User: What is the target, and where is its site?

Reply: It is an RloB domain-containing protein from Actinomycetes, possibly one domain of a longer chain. The site combines helix, strand and loop residues, many of them charged. All structures and binding changes here are computed from predicted interfaces, not measured.

User: The target sequence is: MPTSRRLPKPLKRSVAQRPELRTIVVFTEGRNSEPDYVNGVKRLPEVRGNVSLRVEIHPEHGVPLTLVQMAIERNRDPEVDECWCIFDVEWPQHHPKLTEAVSLAQEYGIRLAVSNPCFELWLILHHQDHHKFGHTAAVESLSRRLDGRPGKSVDAAKYLPLRKDAVRRAQLLAKRHEREGTPFPNDNPSSGMYLFLQSLEGES

The starting nanobody, numbered sequentially along its chain, is: DVQLQASGGGSVQAGGSLRLSCVASQNILNFYSMGWYRQVPGSQRERVALIKALFTDYAGSVEGRFTISRDNAKNSIYLQMNNLKPEDSAVYYCRARTVGSYWGQGTQVTVSS

Backbone model:
């Protein structure tokens, strides 16, 4: 007879549950701001406990469609759980083939964190609300003024403590565009970076 | 939580076929992936088949003989196992990946020579 004929707690499990980190690969075309920020996110305790995050930087392939195609190839790896692409809409000239990139990503299960007009909109949302339609150059300039940085490098440590405010502000922008019927790519300003953070932190 | 219910195991002669089913309690379109794993006593679970988006992947030992498929309307995945061999005998488990990892109860497959 087994030595434990009665368990002290309910036995509900039919198979062993193993703790595993999800493997997430994120693709970005940015040279400085996006990778600086994402590498900072990678080091957060809330992220390190949930995911193995790998960052792929491809500035030479600076169009969204190319990033998505690379992510699709990487998503074939059975050890990769999610692939994300981070890219900008831009204004006054959109990146080429944005609609094609979004459609392909949806078809192949590639997740997107798109910022309109640019990633710096996401950075601004860490400090303040921003509702005004903006040109890329104006948004970049405002972002540099708010954090005082002289160049393109971003100090993630200044931003990450404020990321929950950025998430809330980005969600409010998304809700406003939904109410007003401003669909992608006309949803300036906005950022999908909050979806990326929520996935990494296991947020709901 | 995600609940997974696996079924379809049984006994079969070598060269025979079986079809495993796994029903999820939630919409499987929201999952990152689903798959089938198998385990013999004393060994680690090994991945047999994986489905995610439009991709499938198989262990080398089952490629060409096993097919994973999905029915979104029934929130189910299946494993069609053809040309079964005695070494395919194991307990088979389905798995879903979301933010977490969820496992179904095992279903025994026994292939006799």
């Amino acid at each position: 007879m087994p030595t434990s004929r009665r368990l002290p707690k309910p036995l509900k499990r039919s198979v062993a549950q193993r703790p595993e980190l999800r493997t997430i690969v994120v693709f970005t075309e940015g040279r400085n701001s996006e990778p600086d920020y994402v590498n900072g996110v990678k080091r957060l305790p809330e992220v390190r406990g949930n995911v193995s995050l790998r960052v792929e930087i491809h500035p030479e392939h600076g169009v969204p469609l190319t990033l998505v195609q690379m992510a699709i190839e990487r998503n074939r790896d059975p050890e990769v759980d999610e692939c994300w692409c981070i890219f900008d809409v831009e204004w006054p000239q959109h990146h080429p083939k944005l609609t094609e990139a979004v459609s392909l990503a949806q078809e192949y299960g590639i997740r997107l964190a798109v910022s309109n007009p640019c990633f710096e909109l996401w950075l601004i949302l860490h400090h303040q609300d921003h509702h005004k339609f903006g040109h890329t150059a104006a948004v970049e300039s405002l972002s540099r003024r708010l954090d005082g940085r002289p160049g393109k490098s971003v100090d993630a440590a200044k931003y990450l403590p404020l990321r929950k405010d950025a998430v809330r502000r980005a969600q409010l922008l998304a809700k406003r565009h939904e109410r007003e019927g401003t669909p992608f790519p006309n949803d300036n300003p906005s950022s999908g970076m909050y979806l990326f953070l929520q996935s990494l932190e296991g947020e709901s | 939580d995600v609940q997974l219910q696996a079924s379809g195991g049984g006994s079969v002669q070598a060269g025979g076929s079986l079809r495993l089913s796994c029903v999820a309690s939630q919409n499987i379109l929201n999952f990152y992936s689903m798959g089938w794993y198998r385990q013999v006593p004393g060994s680690q679970r090994e991945r047999v088949a994986l489905i995610k988006a439009l991709f499938t992947d198989y262990a080398g030992s089952v490629e060409g003989r096993f097919t994973i498929s999905r029915d979104n309307a029934k929130n189910s995945i299946y494993l069609q196992m053809n040309n079964l061999k005695p070494e395919d005998s194991a307990v088979y488990y389905c798995r879903a990946r979301t933010v977490g990892s969820y496992w179904g109860q095992g279903t025994q497959v026994t292939v006799s020579s």

The first round changes the nanobody's Leu50 to Asp, in CDR2. What happens?

Reply: The starting design has no reliable predicted placement on the target, so Leu50's partners are unknown. With Asp, it is expected to be a weaker binder. A charge replaces a hydrophobic side chain, but this variant's placement is also too uncertain to show why that matters.

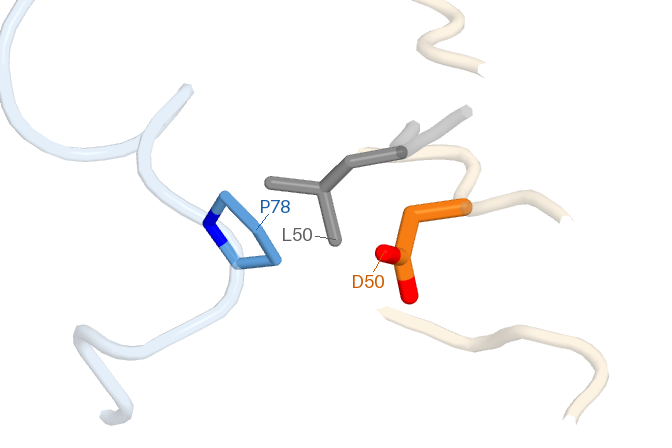
Leu50 to Asp near the target's Pro78, with the old side chain gray, the new one orange and target residues blue. Throughout, dashed lines are the polar contacts of just the one model drawn; the text counts only contacts that most of the models share.

User: What about Phe55 to Val, also in CDR2?

Reply: Phe55 has no established partners. The variant is expected to be a weaker binder than the start. Val offers less surface than the ring, though no dependable contacts link that to the result.

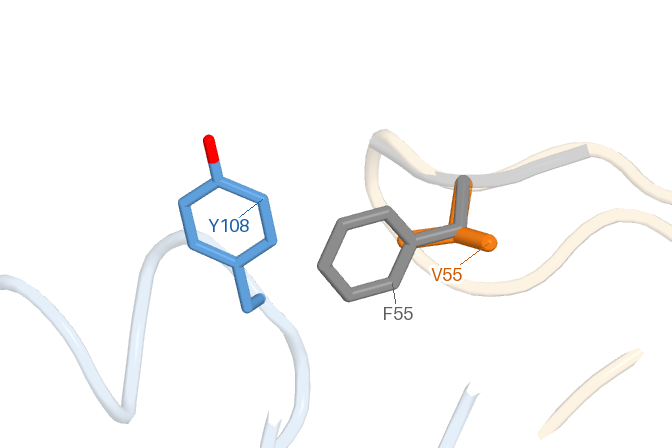
Phe55 to Val near the target's Tyr108, with the old binder laid onto the new pose.

User: And Phe55 to Pro with Ser101 to Pro, in CDR3?

Reply: Neither old residue has known contacts. A weaker binder is expected. Proline restricts the backbone and removes its hydrogen-bond donor, which could disturb either loop.

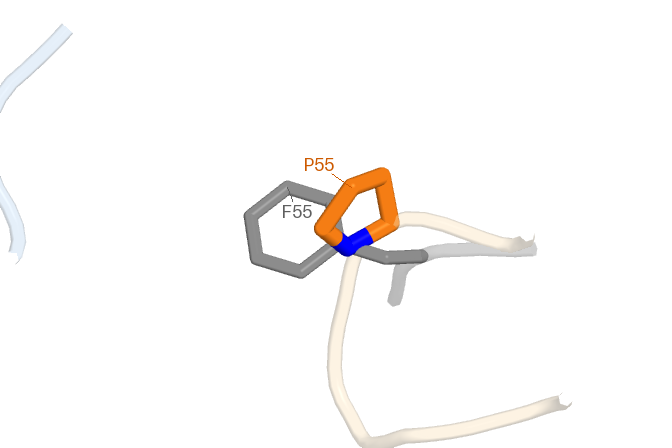
Phe55 to Pro, with the old binder laid onto the new pose and no target residue close enough to draw.

User: How does Val99 to Tyr fare, in CDR3?

Reply: What Val99 touches is unclear. Predicted binding is about the same, so the starting design stays. The added ring and hydroxyl find no identifiable partner.

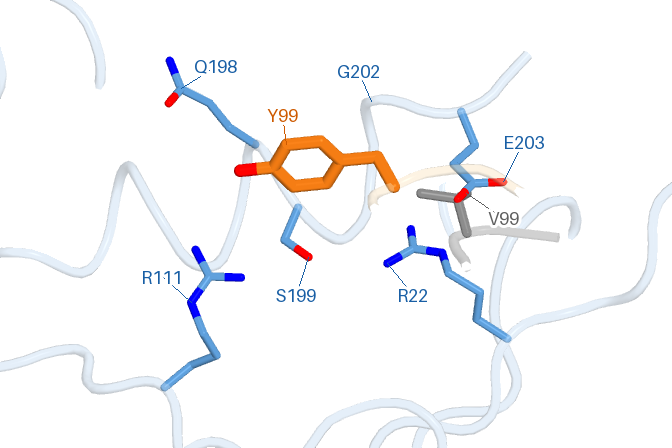
Val99 to Tyr near the target's Arg22, Arg111 and Glu203.

User: What does Leu50 to Pro do?

Reply: Leu50's contacts remain unknown, and this variant is expected to be a weaker binder. Asp and Pro both suit a beta strand poorly, so Leu may help support the loop's base.

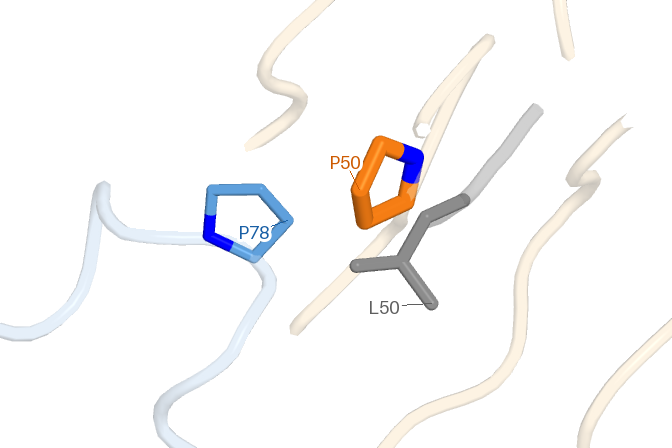
Leu50 to Pro near the target's Pro78.

User: Next is Tyr32 to Glu, in CDR1, with Arg97 to Ser, in CDR3.

Reply: Neither original side chain can be assigned a partner. Together the replacements are expected to make a weaker binder. They remove a ring and make the surface more negative, but their effects cannot be separated.

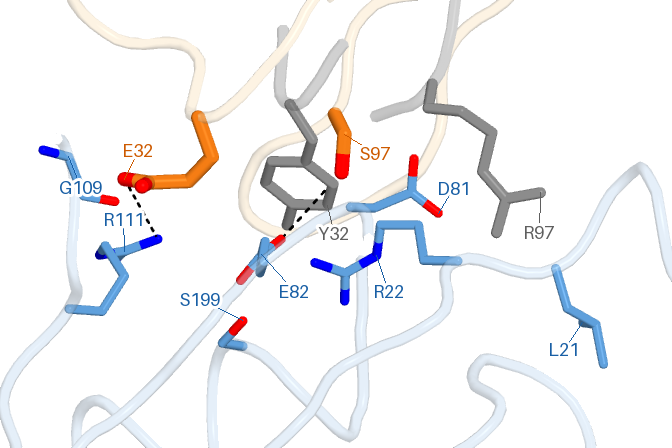
Tyr32 to Glu and Arg97 to Ser near the target's Arg22, Asp81, Glu82 and Arg111.

User: And Lys52 to Asn, in CDR2?

Reply: Lys52 has no trustworthy contacts at this stage. The prediction is for a weaker binder. Asn is shorter and neutral, so reach or charge may matter here.

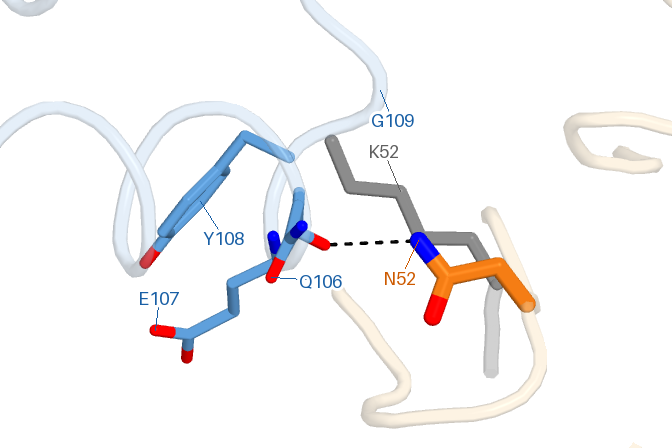
Lys52 to Asn near the target's Glu107 and Tyr108, with the old binder laid onto the new pose.

User: What about Phe55 to Ala?

Reply: Phe55's role is unresolved. Cutting it to a methyl group is expected to give a weaker binder. As with Val, lost nonpolar surface is a possible cause.

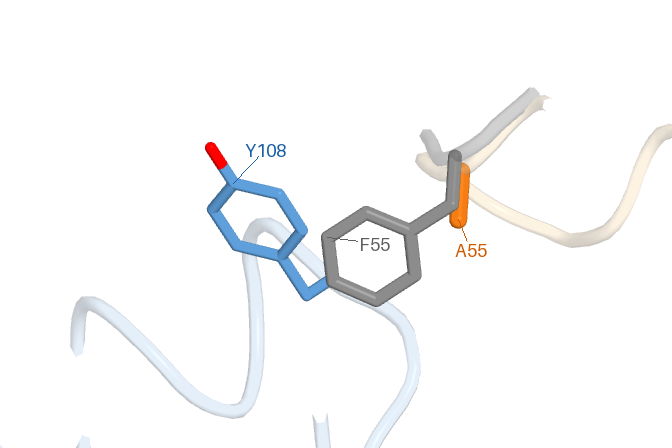
Phe55 to Ala near the target's Tyr108, with the old binder laid onto the new pose.

User: How about Arg95 to Trp with Arg97 to Gly?

Reply: Both CDR3 arginines lack defined partners. The variant is expected to be a weaker binder. Losing positive charge could be costly at a site rich in acids, though Trp's bulk or Gly's flexibility might also contribute.

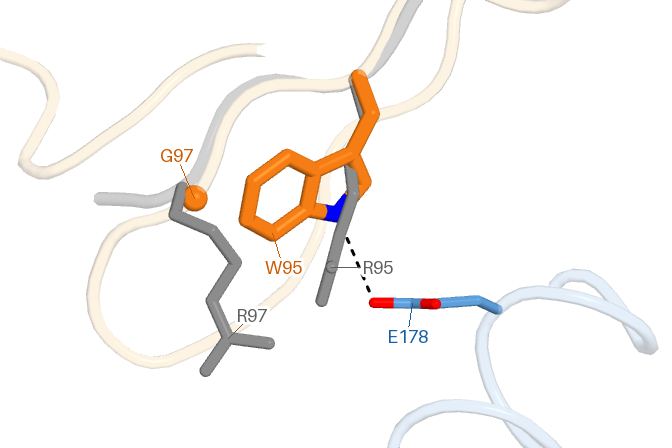
Arg95 to Trp and Arg97 to Gly near the target's Glu178, with the old binder laid onto the new pose.

User: And Tyr32 to Trp with Val99 to Trp?

Reply: Contacts are undetermined for both old residues. With the larger rings, a weaker binder is expected, and no reliable structure explains it.

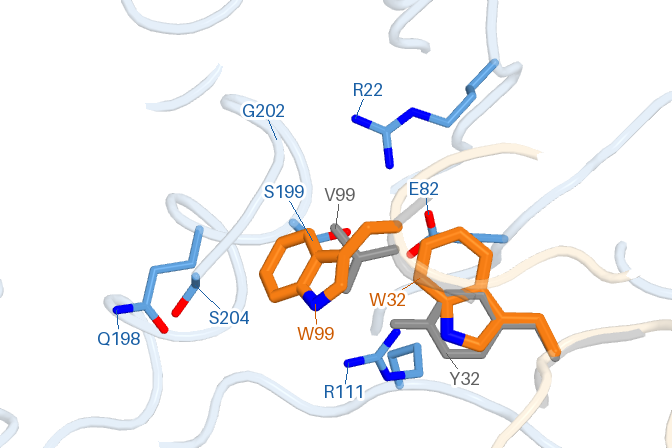
Tyr32 to Trp and Val99 to Trp near the target's Arg22, Glu82 and Arg111.

User: What about Tyr32 to Lys with Phe55 to Ile?

Reply: Neither ring has an assigned partner. This pair is expected to make a weaker binder. Every variant lacking Tyr32 has lost ground, but always alongside another replacement, so its importance is only suggested.

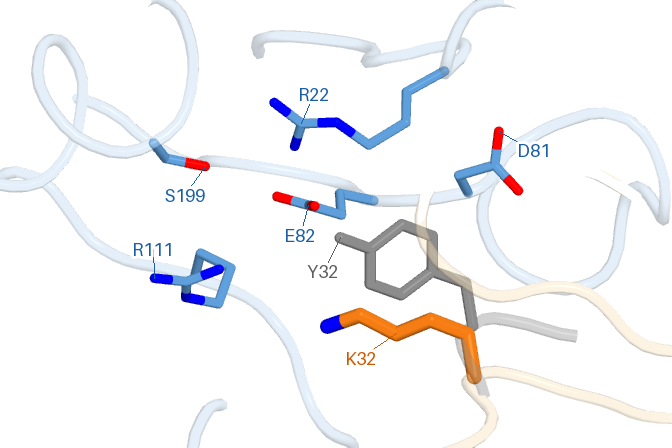
Tyr32 to Lys near the target's Arg22, Asp81, Glu82 and Arg111.

User: And Phe55 to Gln?

Reply: Phe55 still has no defined contacts. With Gln, the nanobody is expected to be a stronger binder and becomes the best design so far. It now has a credible placement, where Gln55 hydrogen-bonds to the target's Asn75 and Ile72 backbone and rests against Tyr108. The likely advantage is a polar amide on a fairly long side chain, allowing bonds that the Phe, Val, Ala, Pro and Ile side chains cannot make.

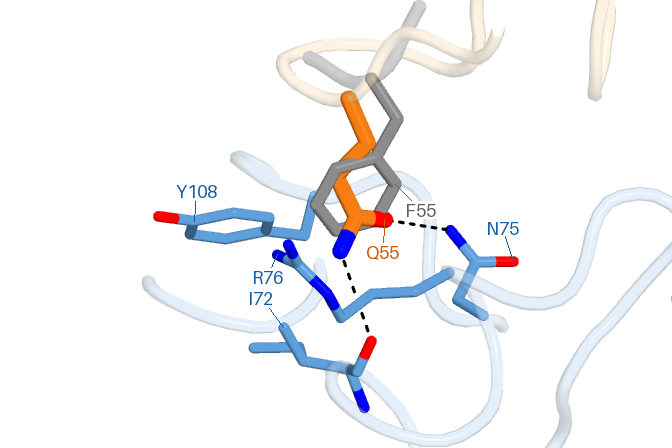
Phe55 to Gln near the target's Ile72, Asn75, Arg76 and Tyr108.

User: Building on that, what does Thr98 to Ser do in CDR3?

Reply: Thr98 only grazes the target's Arg22 and Glu82. The Ser variant is expected to be a stronger binder and is carried forward. Ser98 just brushes Arg22, but the nanobody settles differently: its Tyr32 gains a hydrogen bond to the target's Arg111, and its Arg97 no longer sits close to the similarly charged Arg22. Removing a methyl group probably helps indirectly, through this repositioning.

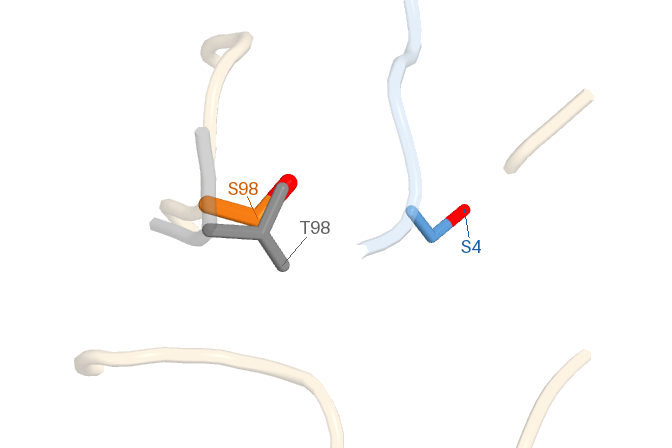
Thr98 to Ser near the target's Ser4.

User: What about Gln55 to Phe with Asp57 to His, in CDR2?

Reply: Gln55 bonds to the target's Asn75 and Ile72 backbone and touches Tyr108, while Asp57 lies against the target's Pro78. The variant is expected to be a weaker binder than the best design so far. In an altered orientation, Phe55 contacts the target's Ile72, Asn75, Arg76 and Tyr108, and His57 still meets Pro78. Losing Gln55's hydrogen bonds is the likely cost, consistent with the earlier round, although His57 may contribute.

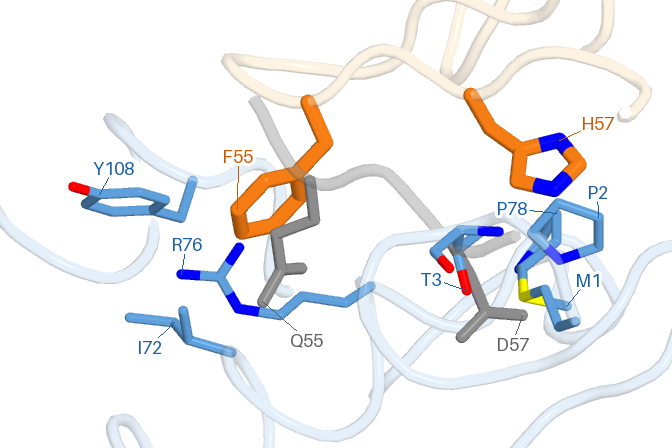
Gln55 to Phe and Asp57 to His near the target's Ile72, Arg76, Pro78 and Tyr108.

User: And Lys52 to Pro with Tyr102 to Met, in CDR3?

Reply: Lys52 lies against the target's Asn75 and hydrogen-bonds to the backbone of Asn75, Asp77 and Val80. Tyr102 only skims the target's Arg5. A far weaker binder is expected, and the placement becomes unreliable again. Pro cannot donate to backbone carbonyls as Lys can. That suggests a lost anchor and fits the Asn result, though Met102's share is unknown.

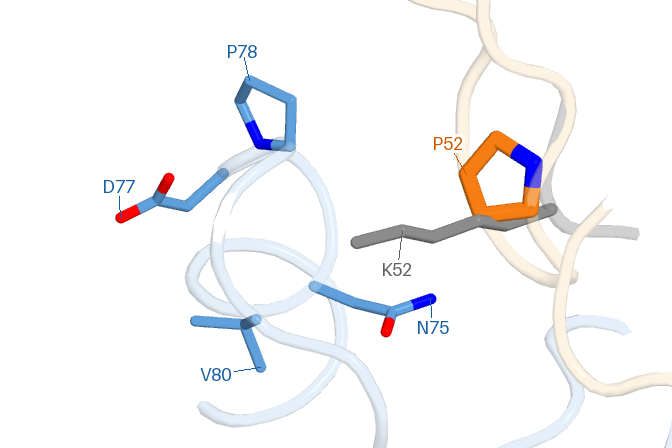
Lys52 to Pro near the target's Asn75, Asp77, Pro78 and Val80, with the variant laid onto the earlier design's pose.

User: How does Asp57 to Phe fare?

Reply: Asp57 rests on the target's Pro78. Expected binding is essentially unchanged, so Asp stays. The nanobody moves, yet Phe57 meets the same proline. Asp, His and Phe all reach it, suggesting a contact with little chemical preference.

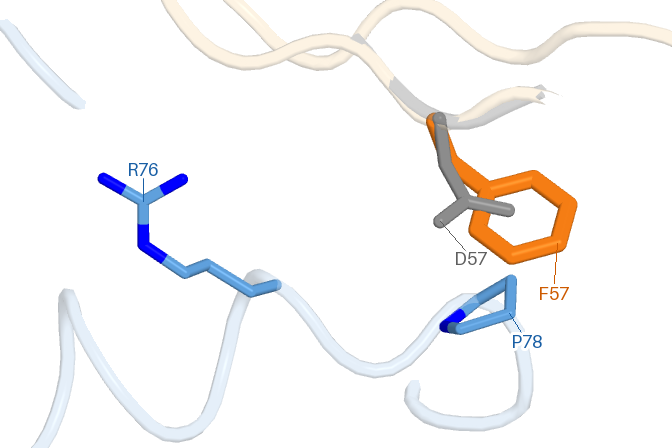
Asp57 to Phe near the target's Arg76 and Pro78.

User: What about Ser33 to Lys, in CDR1, with Val99 to Pro?

Reply: Ser33 has no consistent target contact, and Val99 only lightly meets the target's Arg22 and Gly202. This variant is expected to be a far stronger binder and becomes the best design so far. Lys33 forms a salt bridge with the target's Asp81 and a hydrogen bond to its Pro78 backbone, while Pro99 sits against its Glu203.

As the nanobody repositions, its Tyr32 trades the hydrogen bond to the target's Arg111 for one to Asn75 and presses against Asn75 and Asp81. Its framework Arg47 loses a salt bridge to the target's Glu79. Lys plausibly suits the acidic loop, and Pro may stiffen CDR3, but neither can be credited alone.

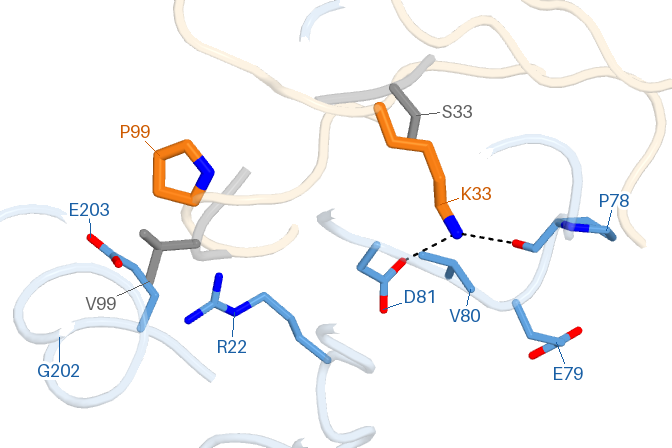
Ser33 to Lys and Val99 to Pro near the target's Arg22, Pro78, Asp81 and Glu203.

User: Which design is best overall?

Reply: The one carrying Ser33 to Lys, Phe55 to Gln, Thr98 to Ser and Val99 to Pro. Its interface is confidently predicted, and it is expected to be a far stronger binder than the start.

Its sequence is: DVQLQASGGGSVQAGGSLRLSCVASQNILNFYKMGWYRQVPGSQRERVALIKALQTDYAGSVEGRFTISRDNAKNSIYLQMNNLKPEDSAVYYCRARSPGSYWGQGTQVTVSS

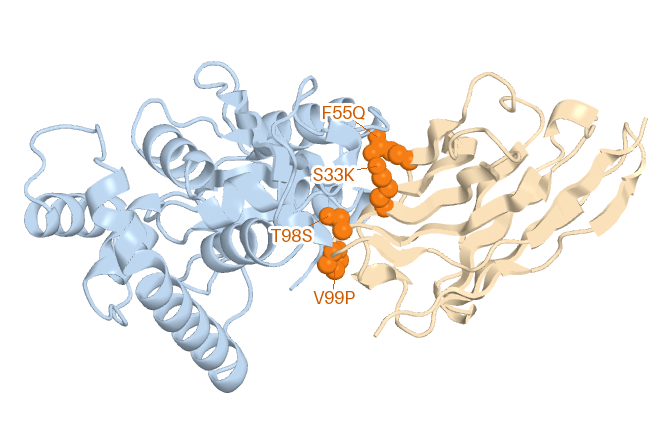
The final complex, with the target pale blue, the binder pale orange and side chains that differ from the start as orange spheres.

User: What does this target want from a binder?

Reply: The predictions favor long, positive side chains facing its acids and exposed backbone. The nanobody's Lys52 reaches the backbone of the target's Asn75, Asp77 and Val80. Lys33 and Arg97 pair with the target's Asp81, and Arg95 with its Glu20.

They also favor well-placed neutral hydrogen bonders: Gln55 toward the target's Ile72 and Asn75, Tyr32 toward its Asn75 and Cys83 backbone, and a small Ser98 toward its Arg22 and Glu82. Nonpolar contacts complete the modelled interface, with Leu50 against the target's Pro78, Ala53 and Leu54 against its Tyr108, and Pro99 against its Glu203. Position 57 appears tolerant.

The predictions disfavor nonpolar side chains at 55, Asp or Pro at 50, and giving up Lys52. Replacing Tyr32 or the CDR3 arginines also looks risky, though that evidence comes only from paired replacements.